The site on this ArsR-family transcriptional regulator from Cohaesibacter poses a mixed chemical problem: acidic and basic side chains lie among small, nonpolar helical residues, so a binder has to cover apolar surface while accommodating the charges around it. The binder here is a nanobody, numbered sequentially along its chain rather than by an antibody scheme. All structures, and all verdicts on whether binding rises, falls or holds, come from computation rather than measurement.

Target sequence: MNNDATIITKDRERAPQDLAPLNACEQVDALSRLSALSQPTRLEAFRILARAGQTGMRAGELARELATRHNTLSTHLAILQNAGLIRSERGGRNVTYFIEPGGLEALLLFLDQTCRKMIPACEQPEGVSRARENCSEEAQ

Starting nanobody, the first parent: EVQLVESGGGVVQPGGSLRLSCVASRITVSSSSTAWYRQTPGNQRDWLATILTNGKTVYADSVKGRFTVSRDNAKNTVYLQMNSLRPEDTALYYCRDIKTQYWGQGTLVTVSS

Co-folded model of the target and the binder:
Amino acid sequence: MNNDATIITKDRERAPQDLAPLNACEQVDALSRLSALSQPTRLEAFRILARAGQTGMRAGELARELATRHNTLSTHLAILQNAGLIRSERGGRNVTYFIEPGGLEALLLFLDQTCRKMIPACEQPEGVSRARENCSEEAQ
Amino acid sequence: EVQLVESGGGVVQPGGSLRLSCVASRITVSSSSTAWYRQTPGNQRDWLATILTNGKTVYADSVKGRFTVSRDNAKNTVYLQMNSLRPEDTALYYCRDIKTQYWGQGTLVTVSS
């Protein structure tokens, strides 16, 4: 495509059929986010907050939705927050939690970049179920 | 200690443009994701846009097409270019470093005729 090929393009040419080297910061960030989501209560809390959008949800309401004690939920929410997947704002005695959209988008972008490099038959299959079909076909 | 300083706010007429700056110290903007938020009185902060560590950008639907985030690594600065401004864009604008979770102090944008 050109000699100004992106870092990713050059890495692809140097690593024949292998994954391009991951940026260390991107890998650490991705692992943190995956670890944070790898627990049933945290995953469900994240999904509830995603549905709430920019309105968010107060900690007490979230605890009721999850049928989880407030102190236990607080620990889980701290893990999600430290991973950059959610944020909080205090309003008086209440804490409201919100999705951090950039955190999820960064994880999705990281995973998407990895998949495309690992499945050459899926070269540039953007925005369609075909890309998913191709990856499925190869994995099965 | 991490510091984020926003600047570039001011008064502008509807349809106008403005560029905000977020200068970081004690962190490197290319090693973290930076987000822009805005807040009106009595309301929560609304997410607007994020620039990821690899330079990719993500936007809220409400500003997509009008706002652009960019980064200058040499100046350790993230920008928010705001075009086609509307009175509804009047707010206090913040940058936030997602890794450290620090906020800037905000810069005021007023869009009025």
């Amino acid at each position: 495509m050109n000699n100004d090929a992106t870092i990713i393009t050059k890495d692809r040419e140097r690593a024949p059929q292998d994954l391009a080297p991951l940026n260390a910061c991107e890998q650490v960030d991705a692992l943190s986010r995956l670890s944070a989501l790898s627990q049933p209560t945290r995953l469900e809390a994240f999904r509830i907050l995603a549905r709430a959008g920019q309105t968010g949800m107060r900690a007490g309401e979230l605890a009721r939705e999850l049928a989880t004690r407030h102190n236990t939920l607080s620990t889980h929410l701290a893990i999600l927050q430290n991973a950059g997947l959610i944020r909080s704002e205090r309003g008086g005695r209440n804490v409201t939690y919100f999705i951090e959209p950039g955190g999820l988008e960064a994880l999705l972008l990281f995973l998407d970049q990895t998949c495309r490099k690992m499945i050459p038959a899926c070269e540039q299959p953007e925005g369609v179920s075909r890309a998913r079909e191709n990856c499925s076909e190869e994995a099965q | 200690e991490v510091q984020l300083v926003e600047s570039g706010g001011g008064v502008v007429q509807p349809g106008g443009s403005l560029r905000l700056s977020c200068v970081a110290s004690r962190i490197t903007v290319s090693s973290s994701s930076t987000a822009w938020y805005r807040q009106t009185p009595g309301n929560q902060r609304d997410w607007l846009a994020t620039i990821l560590t690899n330079g990719k950008t993500v936007y809220a639907d409400s500003v997509k097409g009008r706002f652009t985030v960019s980064r200058d690594n040499a100046k350790n600065t993230v920008y928010l270019q705001m075009n086609s401004l509307r009175p509804e864009d009047t707010a206090l604008y913040y940058c936030r470093d997602i890794k450290t979770q620090y906020w800037g102090q905000g810069t005021l944008v007023t869009v009025s005729s």

Substitutions are always in the nanobody, and each variant is compared with the parent, the best design so far.

K56->F, in CDR2, is computed to be unfavorable. The lysine rests against the target's L109, seemingly a natural partner for phenylalanine, yet the variant cannot be placed reliably on the target. A rigid ring may fit less well than a flexible chain.

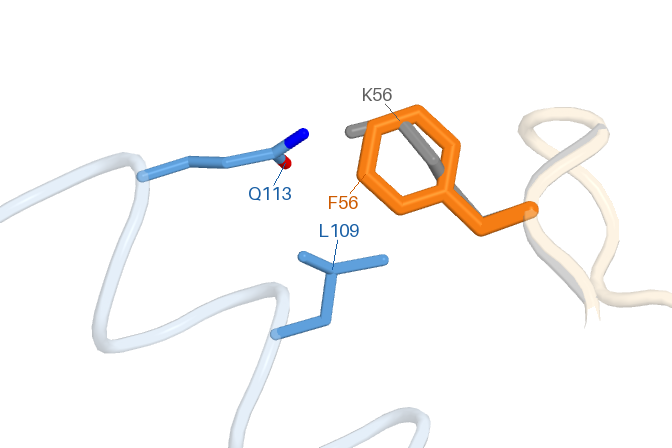
K56->F overlaid on the parent's pose near the target's L109 and Q113, with the old side chain gray, the new one orange and target residues blue. Only one of the repeated predictions is pictured each time, with dashes for its possible hydrogen bonds; some don't hold up in repeat predictions, and the text doesn't count them.

For L52->E, also in CDR2, the computed effect is strongly unfavorable. Leucine covers the target's A106 and L109, while glutamate leaves the binding mode uncertain. A carboxylate probably suits neither this apolar patch nor the target's nearby E105.

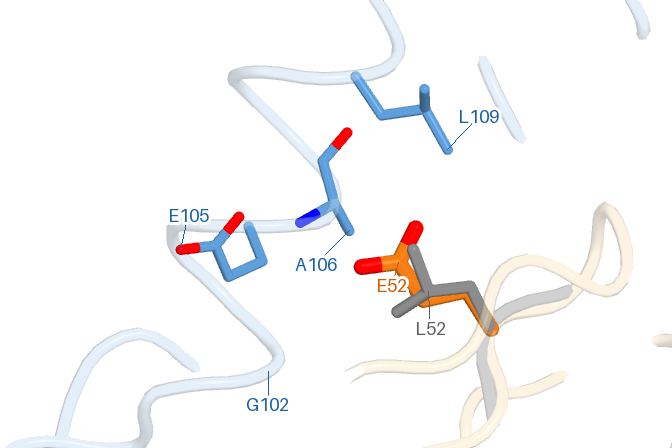
L52->E overlaid on the parent's pose, with target residues G102, E105, A106 and L109.

V29->I, in CDR1, is computed to be unfavorable. The valine has no consistent contact with the target, and isoleucine yields no dependable pose, so contacts do not explain the result.

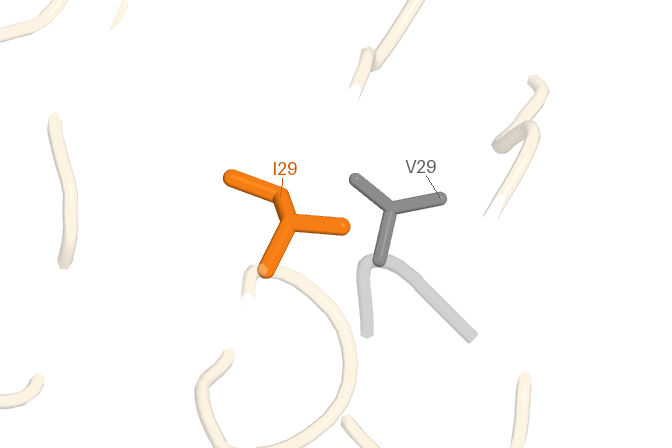
V29->I, with no target residue close enough to draw.

Together, A35->L in CDR1 and V58->K in CDR2 are computed to be strongly unfavorable. The alanine only grazes the target's E100, and the valine lies against its E105. Although lysine could in principle pair with that glutamate, no reliable complex emerges. Crowding by leucine is plausible, but the two effects cannot be separated.

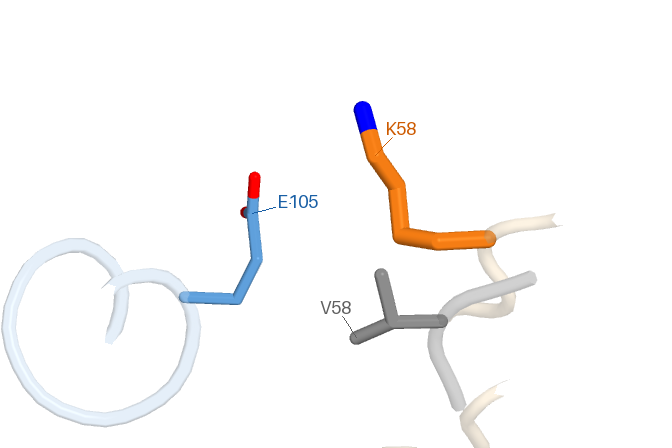
V58->K beside the target's E105.

T50->Y, in CDR2, comes out as unfavorable in the computation. Threonine sits against the target's G102, where the absence of a side chain allows a close approach. The tyrosine variant has no trustworthy pose, perhaps because the ring needs more room.

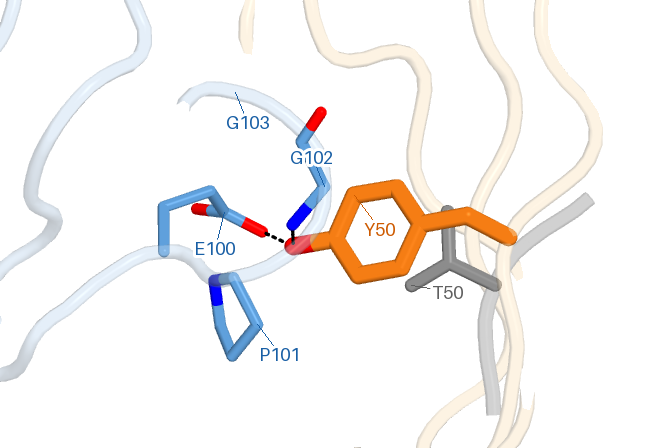
T50->Y with target residues E100, P101, G102 and G103.

S32->M, in CDR1, is computed to be strongly favorable and enters the parent. Neither serine nor methionine touches the target consistently, but the pose shifts. The binder's K99 gains a salt bridge to the target's D29, while its R96 comes near the like-charged R87. Hydrogen bonds from the binder's Y37 to R87 and from its Q101 to the Q81 backbone disappear. The benefit appears indirect, possibly through the way the loops settle.

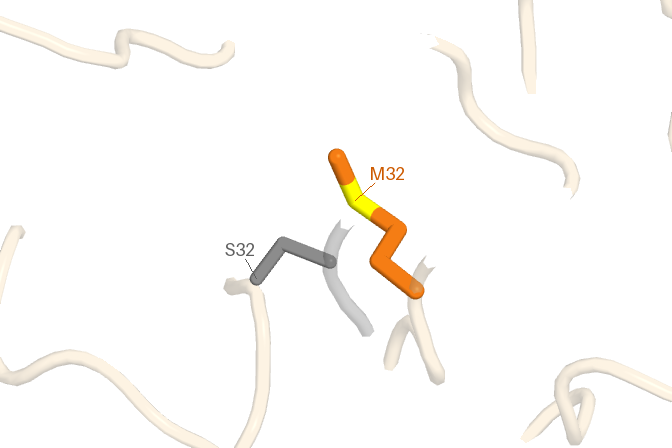
S32->M, with no target residue within drawing range.

N54->K, in CDR2, is computed to be roughly neutral, and the parent keeps asparagine. That residue only brushes the target's E26 and Q113, whereas lysine lies along E26 and forms a salt bridge with it. The binder's K56 also pairs with E105, and its I98 meets G102. Exposed ion pairs may barely repay the cost of displacing water.

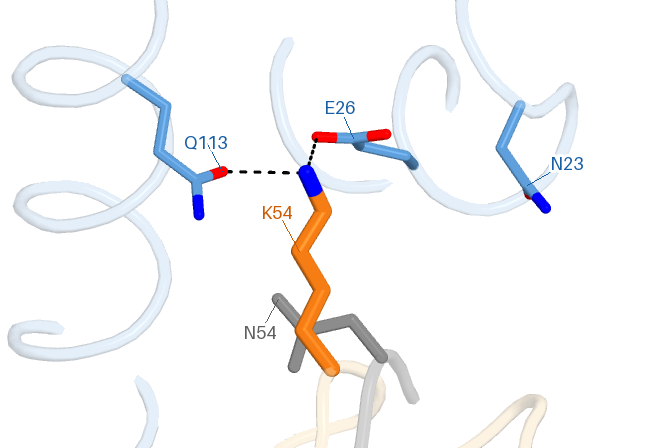
N54->K with the target's N23, E26 and Q113.

The computed effect of R96->S, in CDR3, is unfavorable. Arginine forms a salt bridge with the target's E100 and lies against R87 despite their shared charge. Serine reaches neither, and new contacts from the binder's Q101 to Q81, R87 and the I86 backbone do not compensate. The bridge and packing apparently outweigh the repulsion.

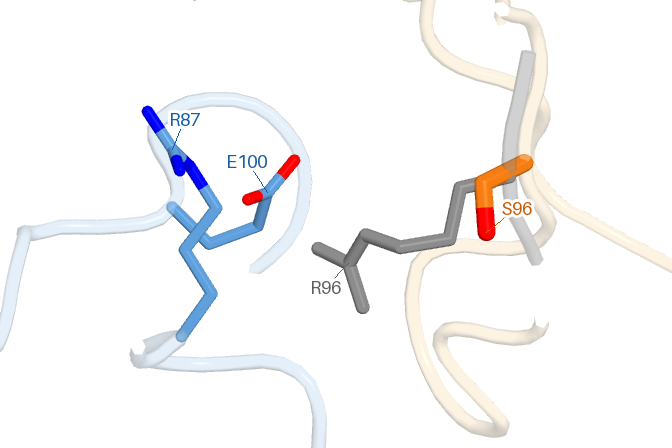
R96->S near the target's R87 and E100.

R96->Y is computed to be strongly unfavorable. Tyrosine keeps bulk but gives up the charge that pairs with E100, and the complex is no longer predicted with confidence. Both replacements suggest that this position needs a long, positive side chain.

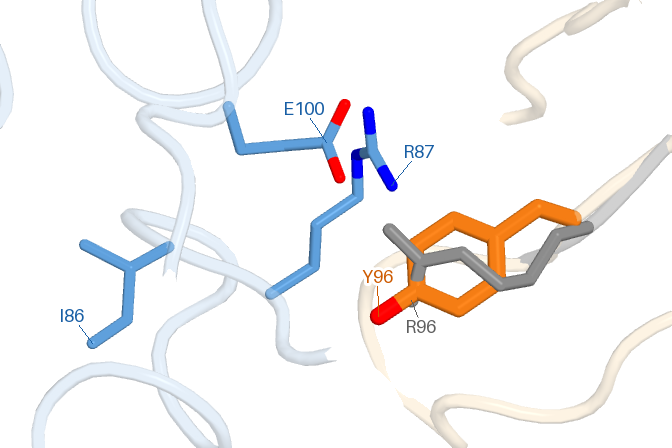
R96->Y overlaid on the parent's pose, with target residues I86, R87 and E100.

With T53->I, in CDR2, the computed change is favorable, and it is carried forward. Threonine scarcely reaches the target's E26, while isoleucine nestles against both C25 and E26. It keeps the β-branched shape and probably buries more apolar surface on this helix.

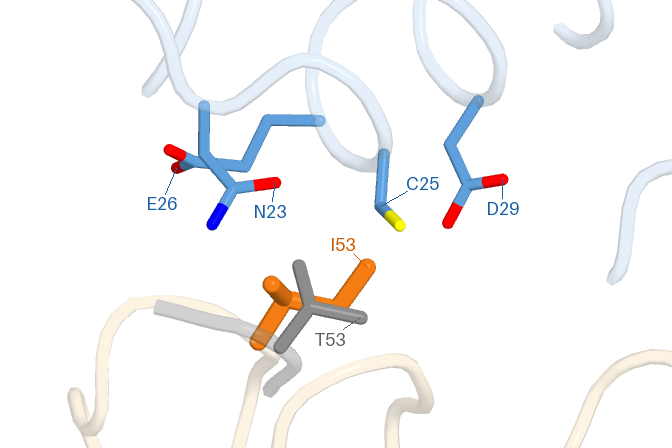
T53->I with the target's N23, C25, E26 and D29.

The pairing of N54->S in CDR2 with K99->N in CDR3 is computed to be strongly unfavorable. In the parent, N54 makes only glancing contact with the target's E26 and Q113, while K99 bridges to D29. The variant has no convincing pose. Losing the bridge is the likelier cause, though neither substitution is tested alone.

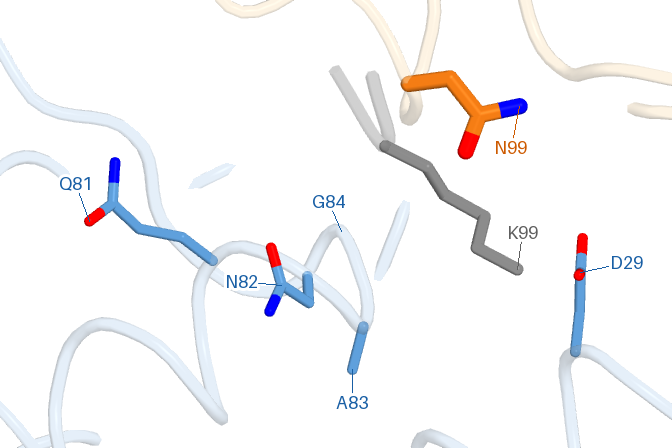
K99->N overlaid on the parent's pose, near target residues D29, Q81, N82, A83 and G84.

A35->V is computed to be unfavorable. Like alanine, valine only skims the target's E100, but contacts around it rearrange. The binder's Y37 regains its hydrogen bond to R87, its Q101 leans on R87 and its I98 meets G102. Meanwhile, hydrogen bonds from the W47 backbone to the target's Q54 and from Q101 to Q81 are lost, as is the packing of R96 against R87. Extra bulk may displace neighbors here, which would also fit the earlier leucine variant.

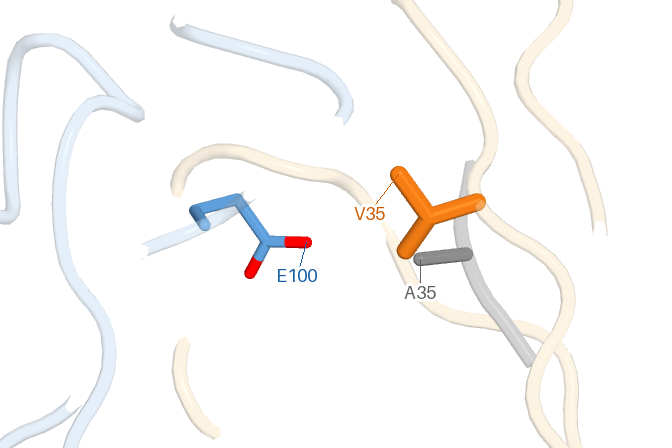
A35->V beside the target's E100.

Computation rates L52->Y as strongly unfavorable. In the current parent, leucine contacts the target's G102, E105 and A106. Tyrosine keeps these and extends to L109, but the binder's V58 loses touch with E105. The larger ring may wedge the surfaces apart.

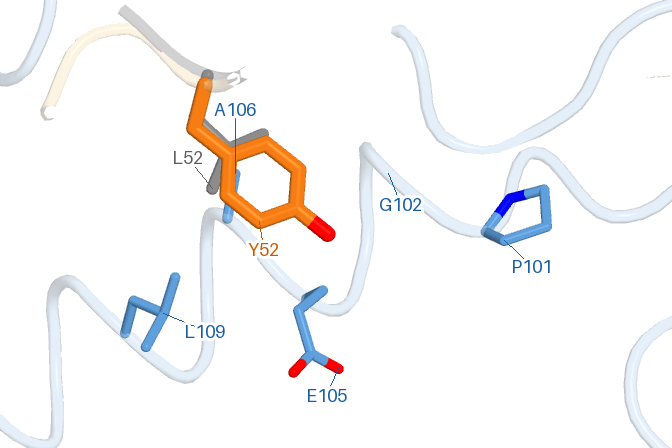
L52->Y with target residues P101, G102, E105, A106 and L109.

L52->S is computed to be strongly unfavorable as well. Serine keeps none of leucine's contacts, and the nanobody adopts a different pose, suggesting that apolar bulk here helps anchor it.

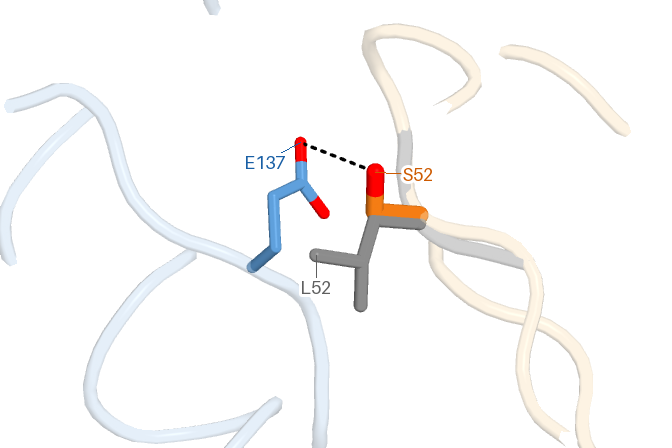
L52->S with the parent overlaid on the variant's pose, near the target's E137.

For L52->F, the computed result is unfavorable, though less so than for tyrosine. Phenylalanine likewise adds L109 to leucine's contacts, and the binder's K99 meets A83, but the W47 backbone loses its hydrogen bond to the target's Q54. Across the replacements, the patch seems to prefer apolar character at leucine's size.

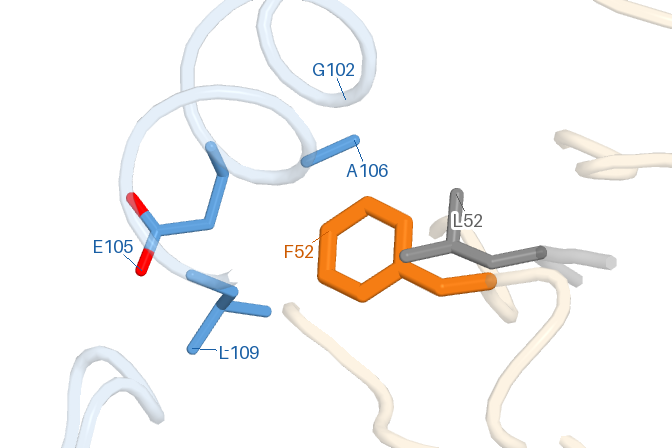
L52->F with the target's G102, E105, A106 and L109.

K56->V is computed to be unfavorable. Valine touches the target's L109 just as lysine does, so the contacts give no clear reason. Since phenylalanine also fares worse, lysine's flexibility or its charge near the target's E105 may matter.

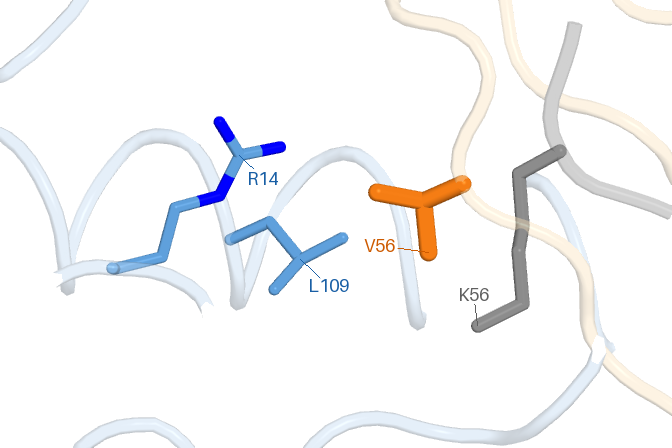
K56->V with the target's R14 and L109.

S31->N in CDR1, combined with T100->S in CDR3, is computed to be favorable, and both are kept. Serine 31 hardly meets the target's C25, whereas asparagine rests against it and hydrogen-bonds to N23. The binder's position 100 has no consistent target contact in either form. Elsewhere, its Q44 gains contact with E89, and its Q101 loses a hydrogen bond to Q81. The asparagine is a plausible source of the gain, but no variant isolates it.

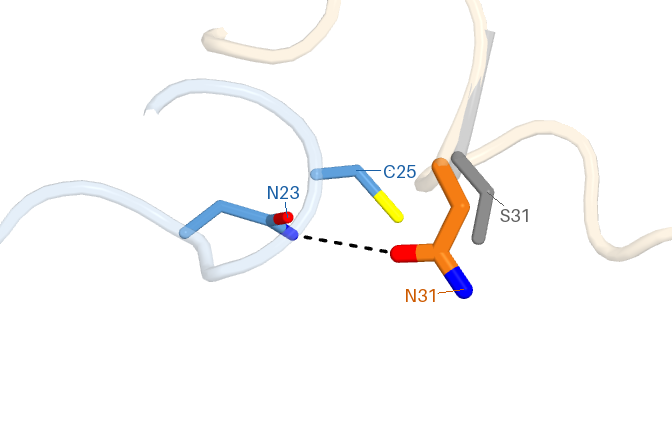
S31->N with the target's N23 and C25.

The best design overall carries S31->N, S32->M, T53->I and T100->S. Its predicted interface is confident, and it is computed to be much more favorable than the start.

Final sequence: EVQLVESGGGVVQPGGSLRLSCVASRITVSNMSTAWYRQTPGNQRDWLATILINGKTVYADSVKGRFTVSRDNAKNTVYLQMNSLRPEDTALYYCRDIKSQYWGQGTLVTVSS

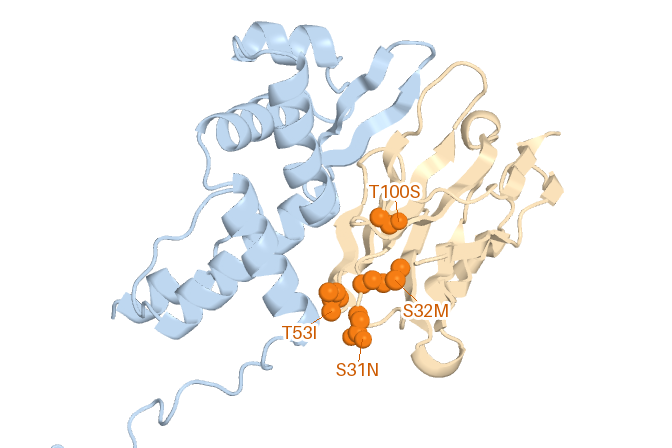
The final complex, with the target pale blue, the nanobody pale orange and side chains that differ from the start as orange spheres.

The predictions favor a binder that fits the target's G102, E105 and A106 closely, with leucine at binder position 52 and compact T50 and V58 alongside. They also favor apolar isoleucine at 53 against the target's C25 and E26, methionine at 32 for what appears to be indirect support and, less certainly, asparagine at 31 for N23.

Positive side chains answer the target's acids: R96 pairs with E100, K99 with D29, and K56 with E105 while also covering L109. The evidence is firmest for R96. The framework contributes too, though no substitution tests it: the binder's Y37 hydrogen-bonds to E100, Q44 meets E89, T96 and F98, R45 pairs with E89, and W47 contacts Q54 and P101.

The predictions argue against aromatic rings at binder positions 50, 52, 56 and 96, small polar or acidic residues at 52, and added bulk at 29 or 35. Extra contact alone is a poor guide: the salt bridge from position 54 brings no computed gain, and the wider reach of a ring at 52 comes with a computed loss.